Researcher: The surface this antibody Fv covers is mostly helical, with a short stretch of strand, and mixes charged side chains with hydrophobic patches. It belongs to a GGDEF domain-containing protein from Oscillospiraceae.

The target is: MKSWLHEKAQNAAPDDTAMVLRTDMGGLKAINDTFGHAEGDYGIRTVSNVVQSITSNDEICVRTGGDEFCLIGIGKYADDEPQRRTERFLKTLEAVGRSPDKPYEITASIGWASAPYSENVVSELLKTADERMYENKLMRKKNRI

The starting binder is: VH: QVQLQESGPGLVKPSETLSLTCTVSGFSIKYQQWHWVRQAPGKGLEWLGVIMYGGLTGYNTPFTSRLTISVDTSKNQFSLKLSSVTAADTAVYYCARVYNSAIDHWGQGTLVTVSS VL: EIVLTQSPDFQSVTPKEKVTITCRASQSVSFHLHWYQQKPDQSPKLLIKHISTLQSGIPSRFSGSGSGTDFTLTINSLEAEDAATYYCQQGRRMPLTFGQGTKLEIK

Structure prediction before any mutation:
């Protein structure tokens, strides 16, 4: 991640946009405790595959924790590109996360941030995306939807 | 072209429930964040709450016991209900879209008066 | 809750003069600071998002600057149509909060 960011900073154009999307798997501890770690690992792989499916070749997808993933891009993005990626993620996860072969649903919390590229903006976007993901996670727990 | 339009009664009696609907056109509401903001006459702007994907809601602290925000994706609408209203709830109510932390679209606003 | 304090509350301004409105946050809002214009009997309109990004259709005489907790909206050559109330808003954390507003009038 840091070396990729360093190379991108050297080649970034003045009108480039930085985009960060962060996810974590919902309910991993409950899946592990109820169904075992092999099923928890299946859930993590499922979320990882969905994140990779929305990541383009000139972007980076990083696993930042046991069940956390991060997509980072620097380039020419339309204003609504982060939202379009988020919609693709959620739609795909709905489809693959509700398998009739599994006694559980695979869900994720999600947050993103985007801004014009500048020095150090990616660190601010990472923090913002994390805060938005965490707010989404807390809201999921309170609403139990 | 995204457009937001509030509708509902402009007069509500004290202790009753204020109920408003926002109709969204030009955009699907399923995956976005939809907010309510109000403005008492001659006063500033006050954020009320949000509904987002999955029916998840967040309410401003003073309103947590009285406010319900809901969505009907089949009608592309979201709604506000504020119970036990008083004269202090008299305001122009705006529905709003928040995108990347900014309110980039506002409804026209509808004045709701709480009076006997 | 993040409190936004605008200054001044009110200003009477001669056309073509430079106007500066400040917004101070009680804690860092990073780049999540936005400015709105509200004319009488109208909805607010987004002028500038993320500190300095001017929205489409907004005249170039409007600009924004600042960082972290201290932000400024500038109108470089005031025109009569700029008479309105201006609000800053932070979107870093819920609840979303607004400054108290700055009313500009033409002398």
């Amino acid at each position: 991640m840091k070396s990729w960011l360093h190379e991108k900073a050297q080649n970034a154009a003045p009108d480039d946009t930085a985009m960060v999307l962060r996810t974590d798997m919902g309910g991993l501890k409950a899946i592990n405790d109820t169904f075992g770690h092999a099923e928890g690992d299946y859930g993590i792989r499922t979320v990882s595959n969905v994140v990779q499916s929305i990541t383009s070749n000139d972007e980076i997808c990083v696993r930042t924790g046991g069940d956390e993933f991060c997509l980072i891009g620097i380039g020419k993005y339309a204003d609504d590109e982060p939202q379009r990626r988020t919609e693709r993620f959620l739609k795909t996860l709905e489809a693959v996360g509700r398998s009739p072969d599994k006694p559980y649903e695979i869900t994720a919390s999600i947050g993103w941030a985007s801004a014009p590229y500048s020095e150090n903006v990616v660190s601010e976007l990472l923090k913002t995306a994390d805060e938005r993901m965490y707010e989404n996670k807390l809201m999921r727990k309170k609403n139990r939807i | 072209q995204v457009q937001l339009q509030e509708s509902g009664p402009g007069l509500v009696k004290p202790s009753e429930t204020l109920s408003l609907t926002c109709t969204v056109s030009g955009f699907s509401i399923k995956y976005q964040q939809w907010h309510w903001v109000r403005q008492a006459p001659g006063k500033g702007l006050e954020w009320l709450g949000v509904i987002m994907y999955g029916g998840l809601t967040g309410y401003n602290t003073p309103f947590t016991s009285r406010l319900t925000i809901s969505v009907d994706t089949s009608k592309n609408q979201f709604s506000l209900k504020l119970s036990s209203v008083t004269a202090a709830d008299t305001a122009v109510y705006y529905c709003a879209r928040v995108y990347n932390s900014a309110i980039d679209h506002w409804g026209q606003g509808t004045l709701v008066t709480v009076s006997s | 809750e993040i409190v936004l304090t605008q200054s001044p509350d009110f200003q009477s301004v001669t056309p073509k003069e430079k106007v500066t409105i400040t917004c101070r946050a009680s804690q860092s809002v990073s780049f999540h600071l936005h400015w709105y214009q509200q004319k009488p009997d109208q909805s607010p309109k987004l002028l500038i998002k993320h500190i300095s990004t001017l929205q489409s259709g907004i005249p170039s005489r409007f600009s924004g600057s600042g960082s972290g907790t201290d932000f400024t909206l500038t109108i470089n050559s005031l025109e009569a149509e700029d008479a309105a109330t201006y609000y800053c808003q932070q979107g870093r954390r819920m609840p979303l909060t607004f400054g108290q507003g700055t009313k500009l009038e033409i002398k």

Modeller: Every structure and binding effect here is a model prediction, not an experimental finding. Numbering is sequential along each chain rather than by an antibody scheme. Binder residues are marked heavy or light, and the rest are the target's.

Researcher: Heavy Y31 rests against E87 and L90, and its backbone hydrogen-bonds to Q83. Does heavy Y31I at least match the starting design?

Modeller: No, it is predicted to fall far short. No reliable pose emerges, but a shorter, branched isoleucine probably cannot cover the helix as the flat ring does.

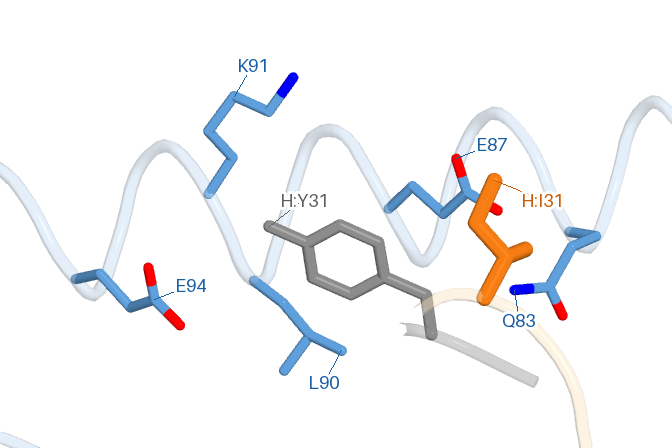
Heavy Y31I is overlaid on the earlier pose, with the old side chain gray, the new one orange, and target Q83, E87 and L90 blue. Here and below, any dashes link polar atoms that lie close in one sampled model; the text counts only contacts that most of the models share.

Researcher: Light G91 grazes R132, and light R93 forms a salt bridge with E131. Following light G91M+R93E, how does binding compare?

Modeller: It is predicted to be far worse, with no dependable pose. The charge reversal could repel E131 and methionine could crowd R132, but their effects cannot be separated.

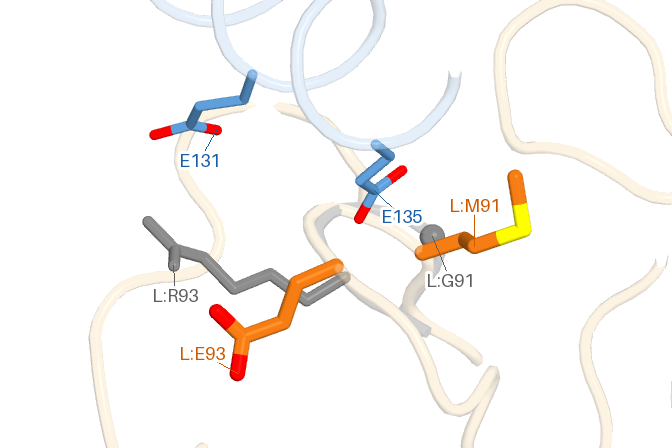
Light G91M+R93E is overlaid on the earlier pose beside target E131 and E135.

Researcher: Heavy Y31R + light R93K replaces that ring on E87 and L90 and that bridge to E131. Is it bad news?

Modeller: Yes, very bad news for predicted binding, and the placement is uncertain. Lysine keeps the charge, so given heavy Y31I, I suspect the missing ring, though either mutation may contribute.

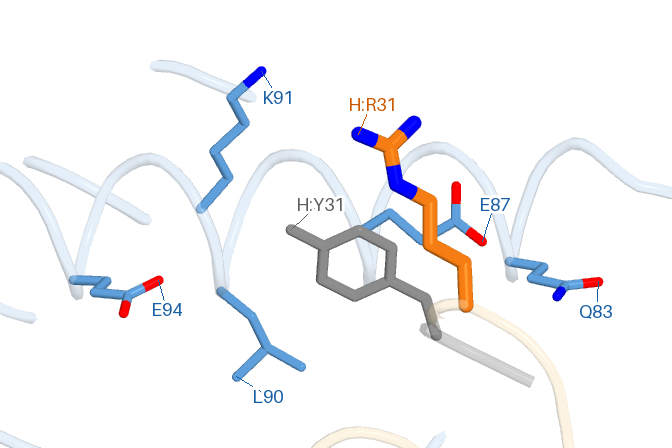
Heavy Y31R is shown with target Q83, E87, L90, K91 and E94.

Researcher: Heavy K30 makes a salt bridge with E94, and heavy S101 brushes R132. Does heavy K30L+S101E improve binding, or is it a liability?

Modeller: It's a predicted liability, without a trustworthy pose. Leucine cannot keep the bridge, and glutamate may fit poorly despite the arginine nearby.

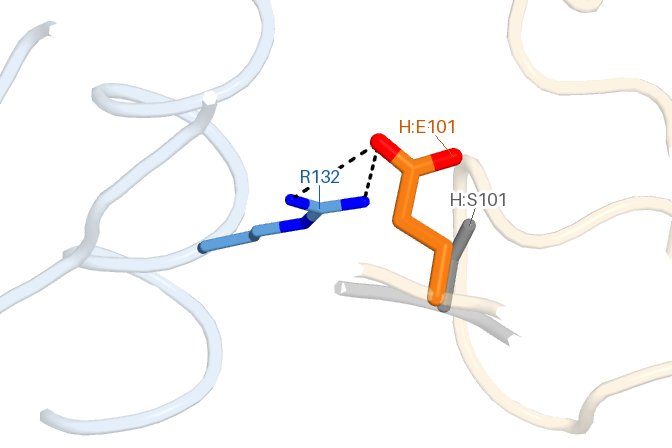
Heavy S101E is shown beside target R132.

Researcher: Heavy G58 only skims M139, as light G91 does R132. Does heavy G58R + light G91Y reduce the binder's hold?

Modeller: Yes, the modelled hold is greatly reduced, and no clear pose remains. One or both glycine sites may lack room for so large a side chain.

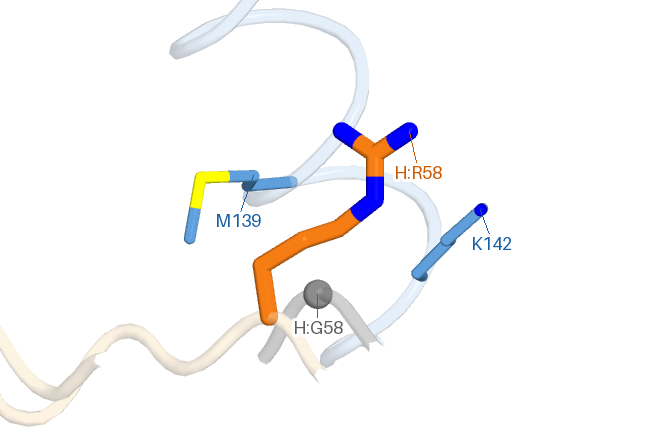
Heavy G58R is shown with target M139 and K142.

Researcher: Heavy Y53 lies against L90 and hydrogen-bonds to E94. I need something at least as good as the running best. Does heavy Y53R clear that bar?

Modeller: No, the prediction falls far below it, so the starting design stays. There is no credible pose to read, but a flexible, charged arginine is probably a poor substitute for a ring against leucine.

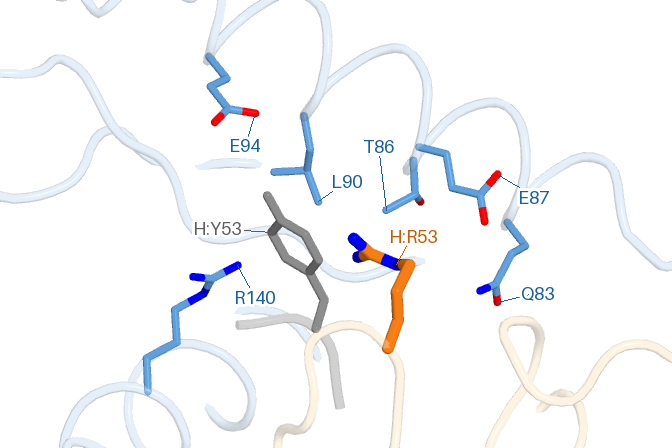
Heavy Y53R is shown amid target T86, E87, L90 and E94.

Researcher: Heavy G55 lightly contacts N143 and I145. How does heavy G55S compare?

Modeller: It is predicted to bind better and becomes the running best. Its backbone now hydrogen-bonds to N143, while heavy Y31 gains packing on K91 and heavy Y53 on T86. Hydrogen bonds from heavy Q32 to E87 and heavy Y53 to E94 disappear. Serine, being less flexible, may settle the loop in a better-packed position.

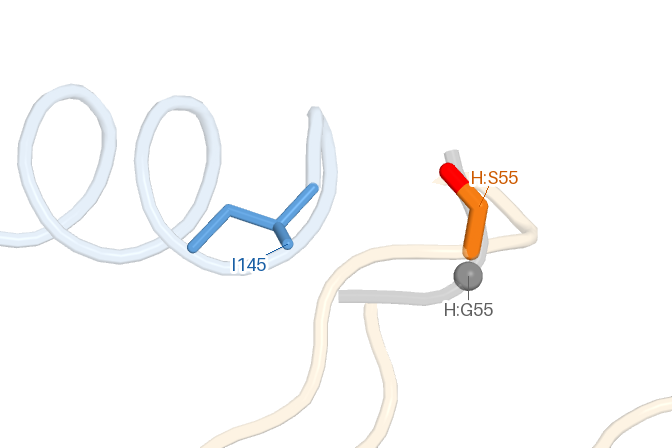
Heavy G55S is shown near target I145.

Researcher: Heavy S101 still brushes R132, and the backbone of light M94 hydrogen-bonds to E135. Is heavy S101G + light M94A bad news?

Modeller: No, the prediction is good news, and both mutations carry forward. Those contacts persist, and heavy N100 gains a further hydrogen bond to S114. Glycine may let its neighbour sit more favourably, though neither mutation can take sole credit.

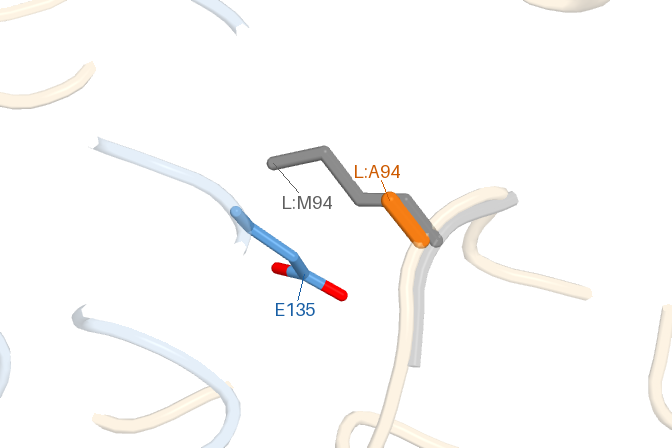
Light M94A is shown beside target E135.

Researcher: Light K49, in the framework, forms a salt bridge with D79. Is light K49Y an improvement or a liability?

Modeller: A severe liability, as computed. Tyrosine finds no steady contact, and heavy S55 loses its backbone bond to N143. The likely cause is the loss of a positive partner for the acidic loop residue.

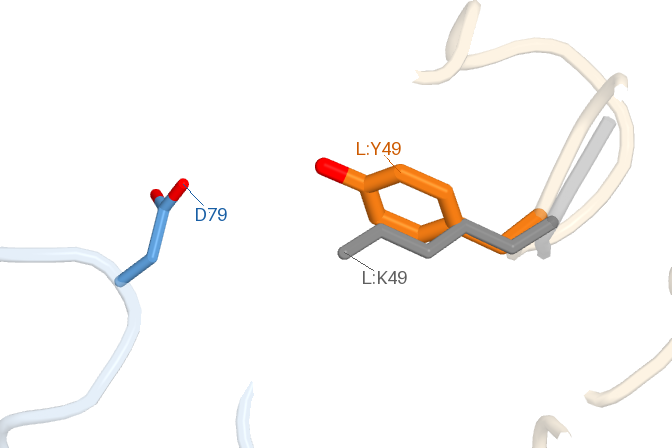
Light K49Y is shown beside target D79.

Researcher: Light H32 sits against T128 and hydrogen-bonds to it, while light P95 has no lasting target contact. Does light H32L+P95Q loosen the hold?

Modeller: No, the predicted hold becomes firmer, making this the running best. Leucine only grazes T128 and R132, and glutamine makes no steady contact. Heavy T57 gains a hydrogen bond to N143 as heavy S55 loses its own. Light F31 also loses packing on E124, and light G91 a backbone bond to R132. These contacts don't explain the gain.

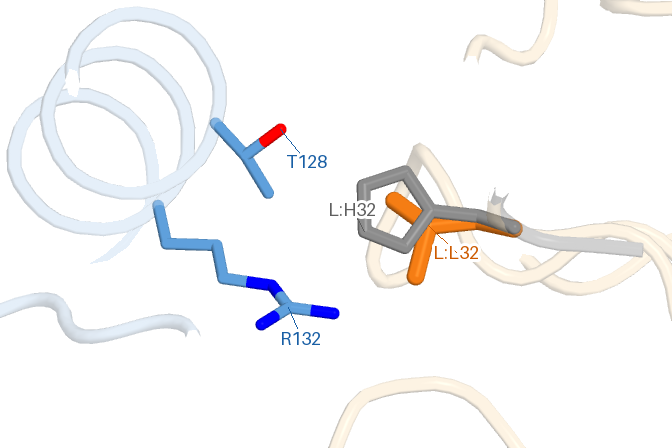
Light H32L is shown with target T128 and R132.

Researcher: Heavy Y53 now nestles against T86, L90 and I110, and heavy G101 just reaches R132. Is the heavy Y53F+G101S variant at least as good?

Modeller: No, it is predicted to fall far short. Phenylalanine keeps L90 and I110 but trades T86 for N136, while serine still only brushes R132. The tyrosine hydroxyl may help position the ring, or the other loop may need glycine's flexibility, or both.

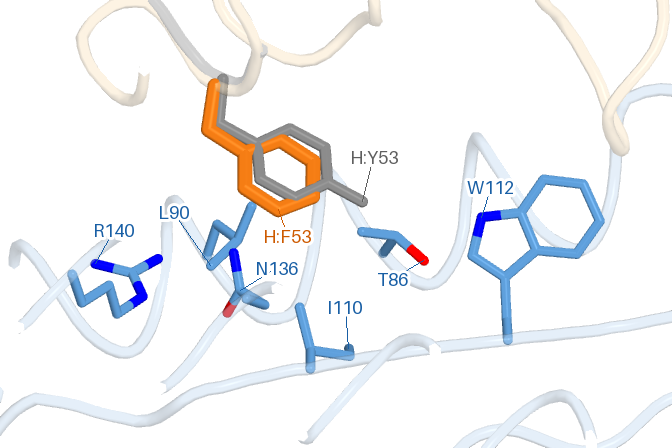
Heavy Y53F is shown among target T86, L90, I110 and N136.

Researcher: Heavy T57 hydrogen-bonds to N143. Following heavy T57F, how does the binder compare with the running best?

Modeller: It is expected to bind worse. The bond to N143 now comes from the backbone. A small polar side chain probably suits this amide better than a bulky hydrophobic ring.

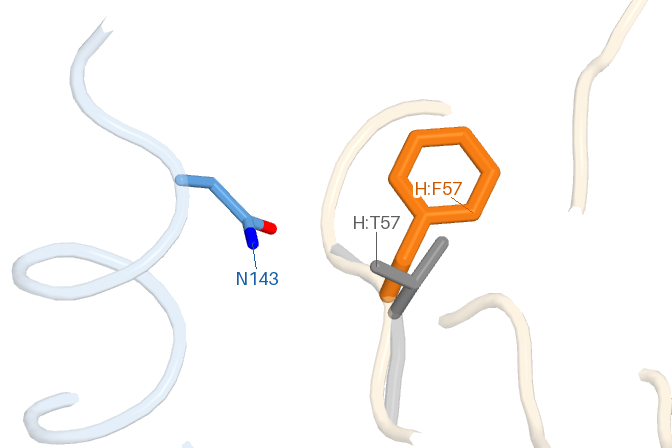
Heavy T57F is shown beside target N143.

Researcher: Heavy G58 and heavy G101 make only glancing contact with M139 and R132, respectively. Is heavy G58D+G101T bad news?

Modeller: Yes, predicted binding is far worse. Yet aspartate packs against M139 and forms a salt bridge with K142, and light F31, L32 and G91 gain contacts with E124, T128 and R132, respectively. Heavy N100, however, loses its hydrogen bond to R132. Replacing either glycine may strain its surroundings more than the added contacts repay.

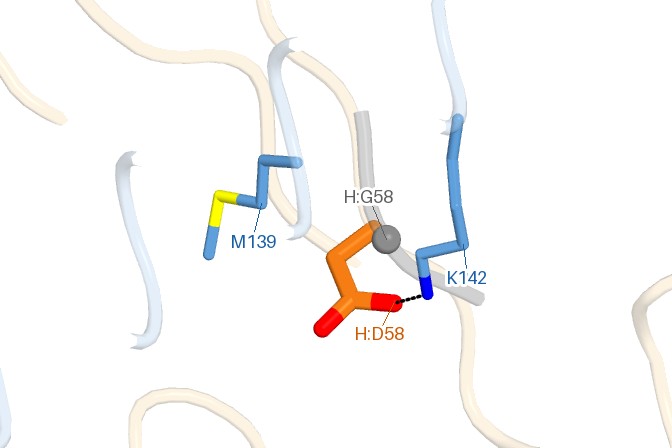
Heavy G58D is shown with target M139 and K142.

Researcher: Light L32 skims T128 and R132, and light A94 bonds to E135 through its backbone. Does light L32N+A94M reduce the hold?

Modeller: No, the modelled hold is about the same, and the running best stays. Asparagine hydrogen-bonds to R132, as does the light G91 backbone. Methionine keeps the backbone bond and adds packing on E135 and M139, while light F31 trades A115 for E124 and T128. The extra contacts bring no evident benefit.

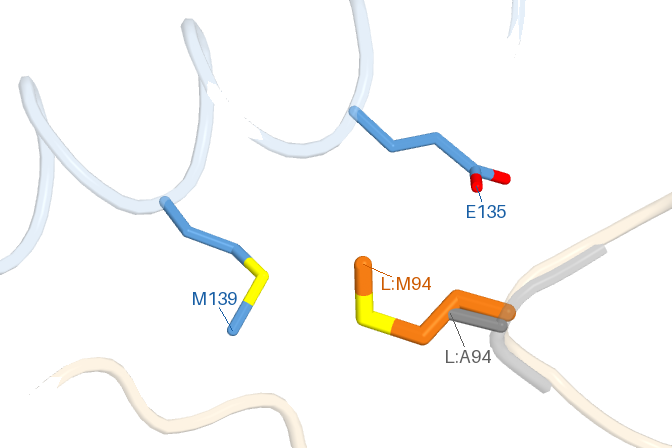
Light A94M is shown with target E135 and M139.

Researcher: Which design comes out best overall?

Modeller: The one carrying heavy G55S+S101G and light H32L+M94A+P95Q. It is predicted to bind far better than the start, with a confidently modelled interface.

Its sequence is: VH: QVQLQESGPGLVKPSETLSLTCTVSGFSIKYQQWHWVRQAPGKGLEWLGVIMYGSLTGYNTPFTSRLTISVDTSKNQFSLKLSSVTAADTAVYYCARVYNGAIDHWGQGTLVTVSS VL: EIVLTQSPDFQSVTPKEKVTITCRASQSVSFLLHWYQQKPDQSPKLLIKHISTLQSGIPSRFSGSGSGTDFTLTINSLEAEDAATYYCQQGRRAQLTFGQGTKLEIK

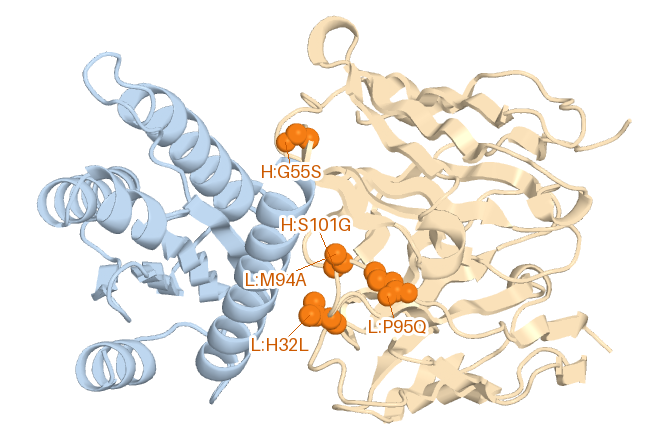
The whole final complex shows the target in pale blue and the binder in pale orange, with side chains changed from the start as orange spheres.

Researcher: What does this target want from a binder?

Modeller: The predictions favor tyrosines at heavy 31 and 53 against the helix around L90, lysine at light 49 opposite D79, and a small polar threonine at heavy 57 by N143. Single mutations support each of these, as well as serine over glycine at heavy 55.

Positive partners for E94 and E131, at heavy 30 and light 93, also look useful, as do glycines at heavy 58, heavy 101 and light 91, but that evidence comes from paired mutations. Light 32 and 94 appear more tolerant.

Other positions carry the modelled interface but are never varied. Heavy Y99 and N100 meet W112, heavy M52 and L56 cover M139, light F31 rests on A115 and L125, and light R92 pairs with E131.

The predictions argue against removing the tyrosine rings, leaving acidic residues unpartnered or filling the remaining interface glycine sites with bulk, and they do not reward extra contacts for their own sake.